How can a small protein cover a hydrophobic patch while also satisfying the positive charges and exposed backbone around it? This is the problem posed by a site on the 50S ribosomal protein L18e from the DPANN group, approached here with a 67-residue helical minibinder. Every structure and binding effect described is computed, not measured.

Target sequence: MRRTGPTKKSTRLLIRALKKASIERKQRVWKTIAQLLEKPRRQRAYVNLQKIRRLNKRFKGKTLVVPGKVLGTGILEEKVSVSALEWSESAYKKITANQGNLASIKSVLEQKEKPAHIMIIK

Starting binder: MSEEKLLKVLSHFGDANYYQYFIYNFKGEDGYLTDEQVVEVVIFALIQTSPEDYTDDEIREIIKKLQ

Each mutant is built on and compared with the reference, the best design so far, beginning with the starting binder.

## Mutant 1

What happens when the binder's second helix takes Tyr24→Trp and Asn25→Trp?

Prediction: Computed binding goes up, and this mutant becomes the reference. Trp24 rests against target Arg28, which tyrosine only grazed. Trp25 keeps the hydrogen bonds to the backbone of target Pro115 and Ile118 and spreads over Lys62, Ala116, Ile118 and Met119. Added burial at either position may explain the gain.

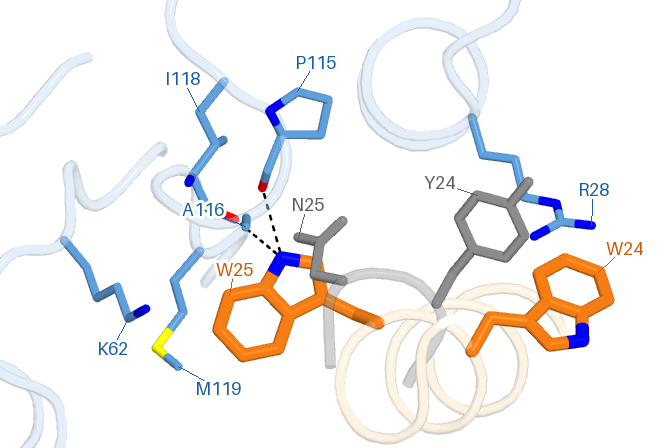
Tyr24→Trp and Asn25→Trp, old side chains gray and new ones orange, with target residues including Arg28, Pro115 and Ile118 in blue. Each close-up shows one of several predicted models, with close polar atoms joined by dashes; some don't hold up in repeat predictions, and the text doesn't count them.

## Mutant 2

How do Tyr18→Phe in helix 2 and Ile43→Ala in helix 3 fare?

Prediction: The pair ranks far higher and is carried forward. Phe18 still lies against target Leu36, Ile120 and Lys122, but gives up tyrosine's hydrogen bond to the Ile120 backbone. Ala43 still touches target Arg58. A wholly nonpolar ring, less bulk at position 43, or both may fit better.

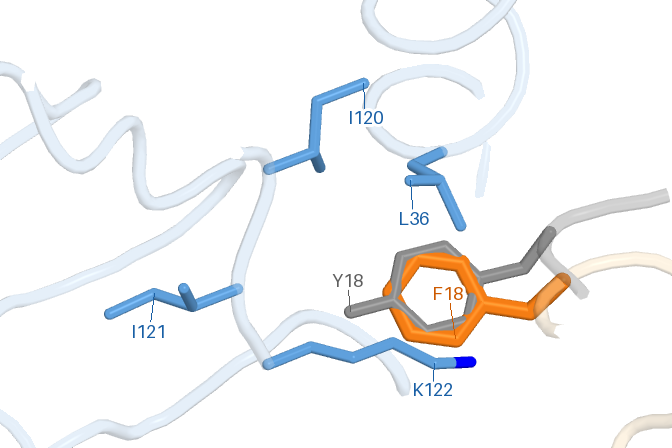
Tyr18→Phe beside target Leu36, Ile120, Ile121 and Lys122.

## Mutant 3

What follows from Phe18→Leu with Val39→Met in helix 3?

Prediction: Predicted affinity falls steeply, so the reference stands. Leu18 reaches target Ile120 and Lys122 but loses Leu36, whereas either residue at position 39 merely brushes target Arg58. The missing ring is the likelier cause.

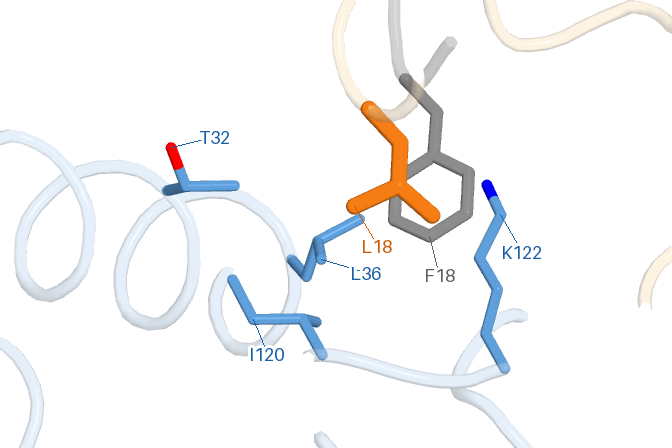
Phe18→Leu with target Thr32, Leu36, Ile120 and Lys122.

## Mutant 4

Where do Tyr21→Phe in helix 2 and the loop substitution Tyr54→Val place the design?

Prediction: It ranks far lower. Phe21 keeps target Arg28 and Val29 but loses Thr32 and Ile120, suggesting that the hydroxyl helps seat the ring. Position 54 loses only a marginal contact with target Arg58, though an effect on the binder's fold is possible.

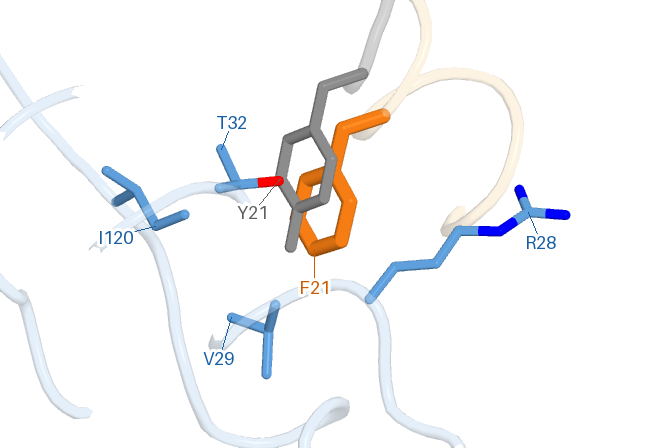
Tyr21→Phe among target Arg28, Val29, Thr32 and Ile120.

## Mutant 5

What is the effect of Trp25→Phe with Ile47→Trp in helix 3?

Prediction: Computed binding goes down sharply. In the reference, Trp25 hydrogen-bonds to the target backbone, and Ile47 nestles against target Arg54, Leu55 and Arg58. The mutant cannot be placed reliably on the target, so its contacts offer no explanation.

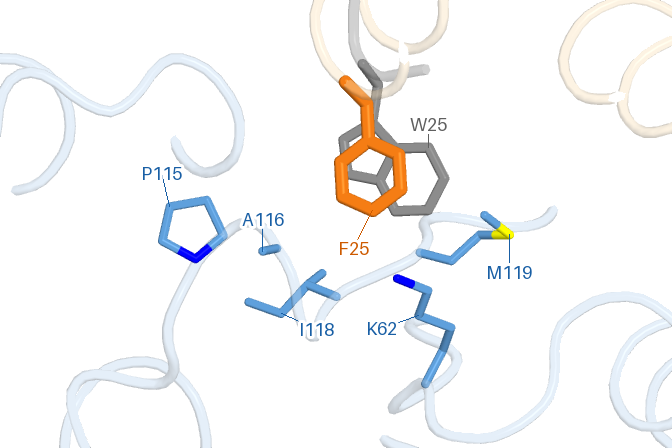
Trp25→Phe, with target residues including Pro115, Ile118 and Met119.

## Mutant 6

How does the binder respond to Trp24→Asp and Trp25→Asn?

Prediction: Predicted affinity rises, making this the new reference. Asp24 replaces packing against target Arg28 with a salt bridge. Asn25, the starting residue, touches only target Ala116, while binder Tyr21 gains a hydrogen bond to the backbone of target Ile120. These polar interactions plausibly outweigh the lost tryptophan contacts.

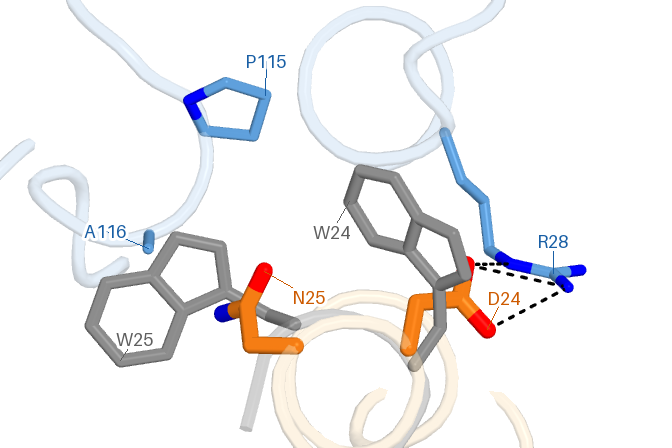
Trp24→Asp and Trp25→Asn near target Arg28, Pro115 and Ala116, with the old binder overlaid on the new pose.

## Mutant 7

What do Phe18→Tyr and Glu40→Asp, the latter in helix 3, do together?

Prediction: They are expected to reduce affinity. Tyr18 recovers its hydrogen bond to the backbone of target Ile120 but loses Thr32. Asp40 preserves the salt bridge with target Arg58 and adds contact with Phe59. Taken with mutant 2, this suggests that the hydroxyl's bond may not repay the cost of shedding water, although neither mutant isolates it.

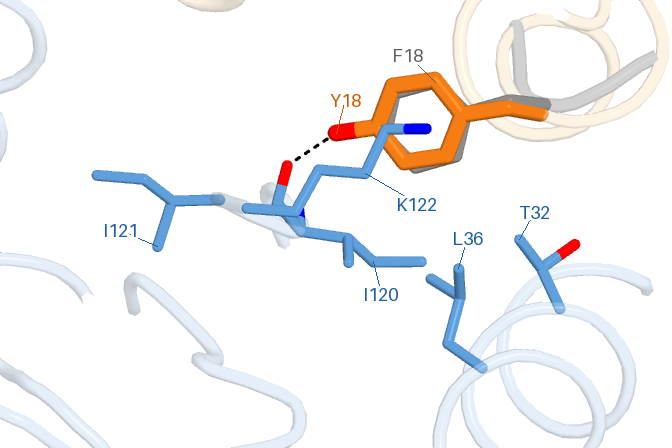
Phe18→Tyr near target Thr32, Leu36, Ile120 and Lys122.

## Mutant 8

How do Lys5→Glu in helix 1 and Tyr21→Trp compare with the reference?

Prediction: The mutant ranks about level and is not kept. Position 5 makes no lasting target contact either way. Trp21 retains tyrosine's packing and adds target Met119, perhaps offsetting the lost hydrogen bond to the Ile120 backbone.

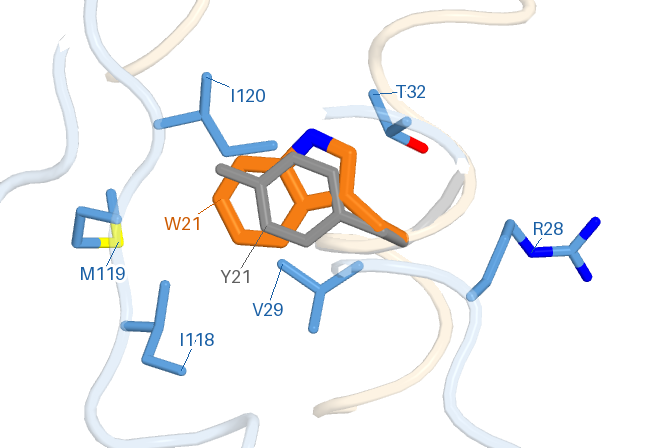
Tyr21→Trp with target Arg28, Thr32, Met119 and Ile120.

## Mutant 9

What results from Phe22→Leu in helix 2 and Gln48→Asn in helix 3?

Prediction: There is a large fall in predicted affinity. Leu22 loses the ring's contacts with target Phe59 and Met119. Asn48, one methylene shorter than glutamine, hydrogen-bonds to target Lys51 but no longer to the backbone of Ile120 and Lys122. Both side chains may lack the necessary reach.

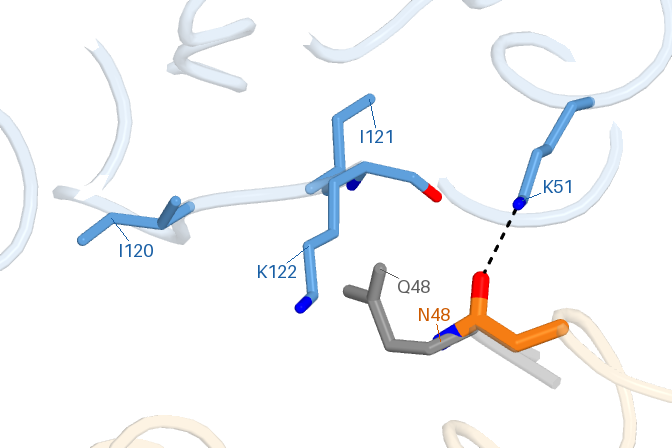
Gln48→Asn beside target Lys51, Ile120, Ile121 and Lys122.

## Mutant 10

How does Phe18→Thr combined with Ala43→Tyr rank?

Prediction: It ranks much lower. Small, polar Thr18 keeps only target Lys122, abandoning Thr32, Leu36 and Ile120. Tyr43 presses against target Arg58 and Phe59, which alanine scarcely reached, but binder Ile47 loses target Arg54 and Arg58. Lost hydrophobic cover and crowding could both contribute.

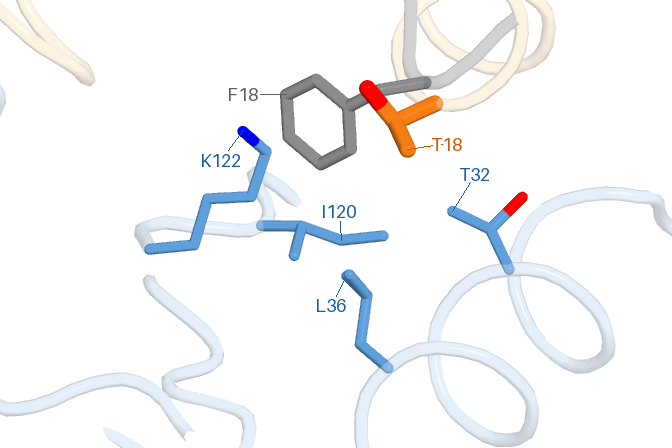
Phe18→Thr with target Thr32, Leu36, Ile120 and Lys122.

## Mutant 11

What about Gln48→Val with the loop substitution Asp53→Ser?

Prediction: Computed binding hardly moves, and the reference stays. Val48 exchanges hydrogen bonds to the backbone of target Ile120 and Lys122 for packing against Lys122. Ser53 forfeits a salt bridge with target Arg54. Either these polar links add little or new packing compensates.

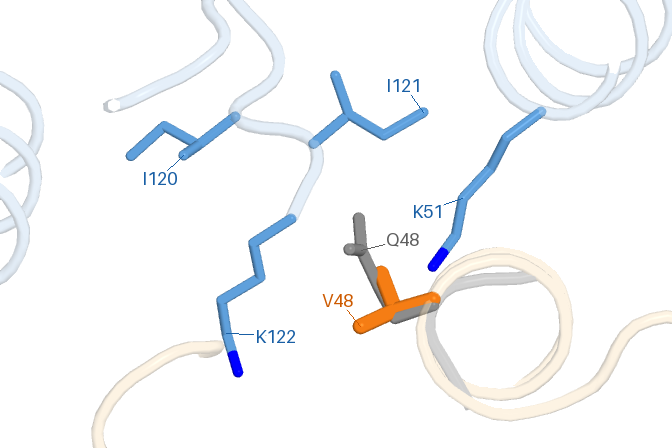
Gln48→Val near target Lys51, Ile120, Ile121 and Lys122.

## Mutant 12

What happens when Ala43→Tyr accompanies Ser50→Asp in the loop?

Prediction: The pair is expected to reduce affinity greatly. Position 50 keeps its backbone hydrogen bond to target Arg54. Tyr43 again meets target Arg58 and Phe59, while binder Phe44, Ile47 and Asp53 lose interactions with target Leu55, Arg58 and Arg54, respectively. As in mutant 10, the bulky ring seems to displace its neighbours.

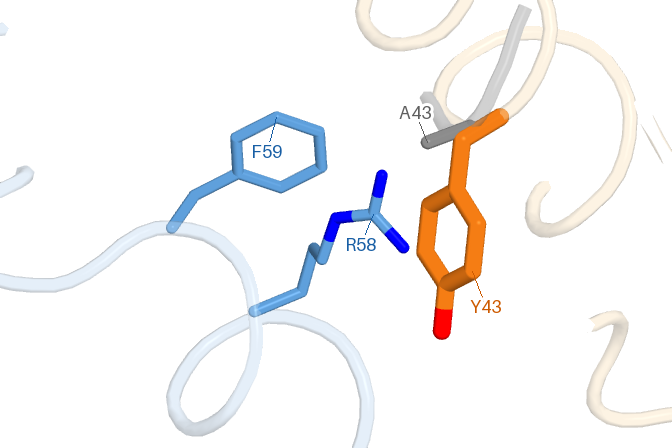
Ala43→Tyr beside target Arg58 and Phe59.

## Mutant 13

How does the design fare with Phe22→Tyr and Gln48→Asn?

Prediction: Computed binding goes down. Tyr22 holds target Met119 but loses Phe59, and Asn48 again misses the backbone of target Ile120 and Lys122. Binder Glu40 also loses its salt bridge with target Arg58. Retaining a ring at position 22 may be why the drop is smaller than in mutant 9.

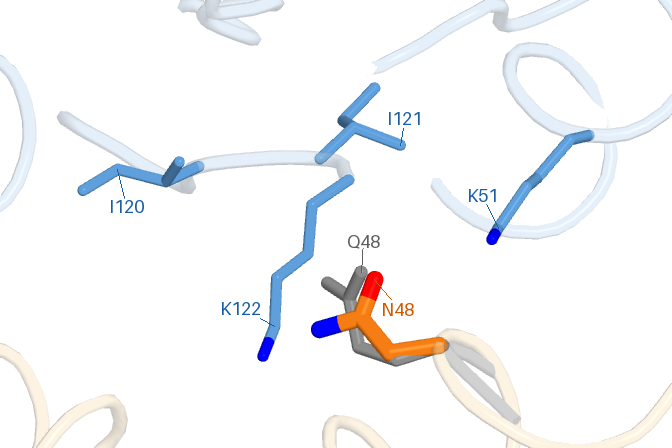
Gln48→Asn with target Lys51, Ile120, Ile121 and Lys122.

## Mutant 14

What comes of Val39→Glu and the loop substitution Pro51→Asn?

Prediction: Predicted affinity is essentially unchanged, and neither is retained. Before and after, positions 39 and 51 only skim target Arg58 and Arg54, respectively. Binder Asp56 loses its salt bridge with target Arg58 at no evident net cost.

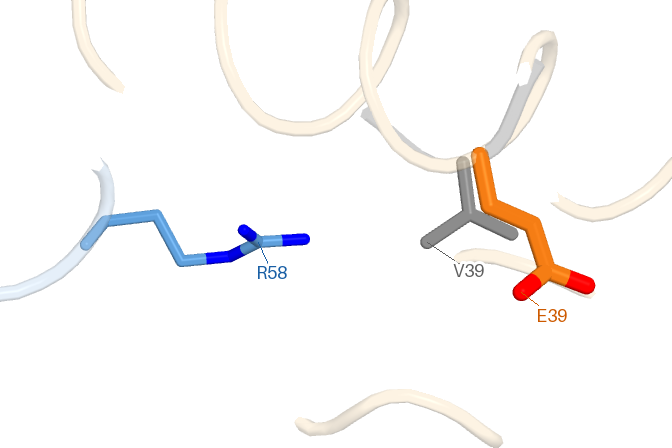
Val39→Glu near target Arg58.

## Mutant 15

Where does His12→Lys in helix 1, together with Pro51→Asp, rank?

Prediction: It roughly ties with the reference, which remains in place. Neither residue at position 12 steadily engages the target, and Asp51, like proline, only grazes target Arg54. Simply placing an acid near an arginine appears to achieve little.

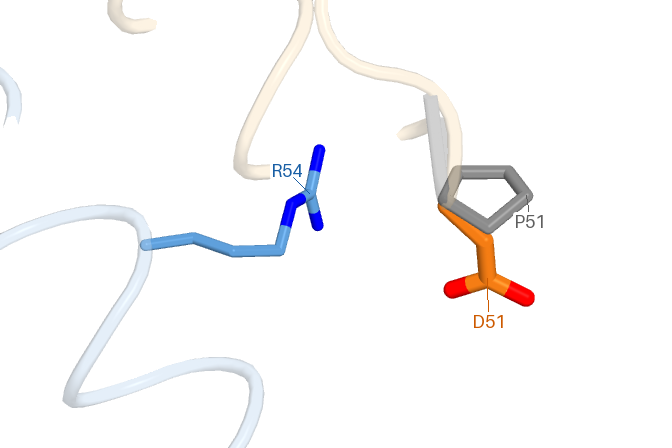
Pro51→Asp near target Arg54.

## Mutant 16

What is expected of Tyr21→Ile and Ile47→Glu?

Prediction: Computed binding goes down substantially. Ile21 keeps target Val29 and Thr32 but loses Arg28 and Ile120, including the backbone hydrogen bond. Glu47 forms a salt bridge with target Arg54 and still touches Leu55, but loses Arg58. The new charge pair apparently cannot make up for these losses.

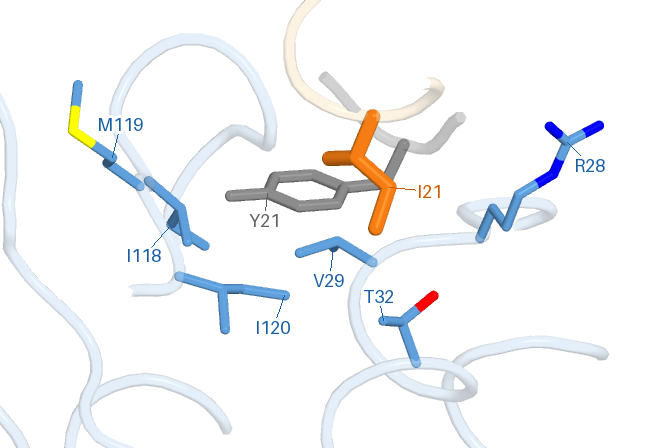
Tyr21→Ile among target Arg28, Val29, Thr32 and Ile120.

## Mutant 17

What is the outcome of Tyr21→Asp with Gln48→Glu?

Prediction: Predicted affinity holds about steady, so the reference is kept. Asp21 hydrogen-bonds to target Thr32 and the Val29 backbone, and takes over the salt bridge to target Arg28 from binder Asp24. Glu48 pairs with target Lys51 and still bonds to the backbone of Lys122, though not Ile120. This polar network may compensate for the missing ring.

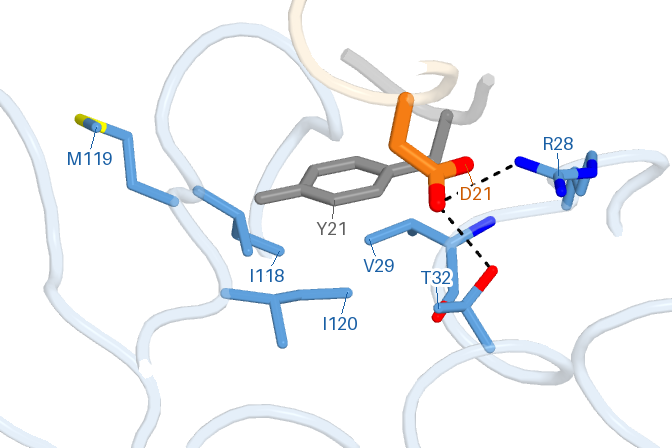
Tyr21→Asp among target Arg28, Val29, Thr32 and Ile120.

## What the target favors

The best design is mutant 6, which ranks far higher than the starting binder and differs from it by Tyr18→Phe, Tyr24→Asp and Ile43→Ala.

Final binder: MSEEKLLKVLSHFGDANFYQYFIDNFKGEDGYLTDEQVVEVVAFALIQTSPEDYTDDEIREIIKKLQ

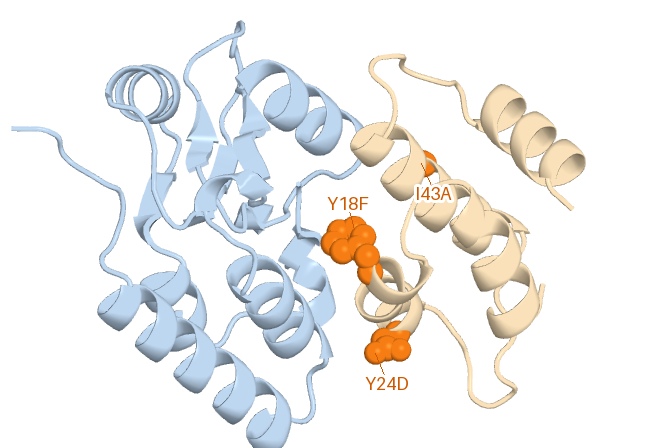
The final complex, with the target pale blue, the binder pale orange and side chains that differ from the start as orange spheres.

Because substitutions come in pairs, preferences at single positions are inferences. The predictions favor a hydrophobic centre: binder Phe18 against target Leu36 and Ile120, binder Phe22 and Phe44 against target Phe59 and Met119, and binder Ile47 against target Leu55, with a small residue at position 43. Binder position 21 appears to need a side chain capable of hydrogen bonding, with tyrosine, tryptophan and aspartate all appearing in comparably ranked designs. Position 48 accommodates glutamine, valine or glutamate in the combinations tried.

Around that centre, the favored design pairs acids directly with arginines: binder Asp24 with target Arg28, Asp53 with target Arg54, and Glu40 and Asp56 with target Arg58, although individual bridges seem dispensable. The predictions argue against removing the ring or adding a hydroxyl at binder positions 18 and 22, and against phenylalanine or isoleucine at 21, tyrosine at 43, tryptophan or glutamate at 47, and asparagine at 48.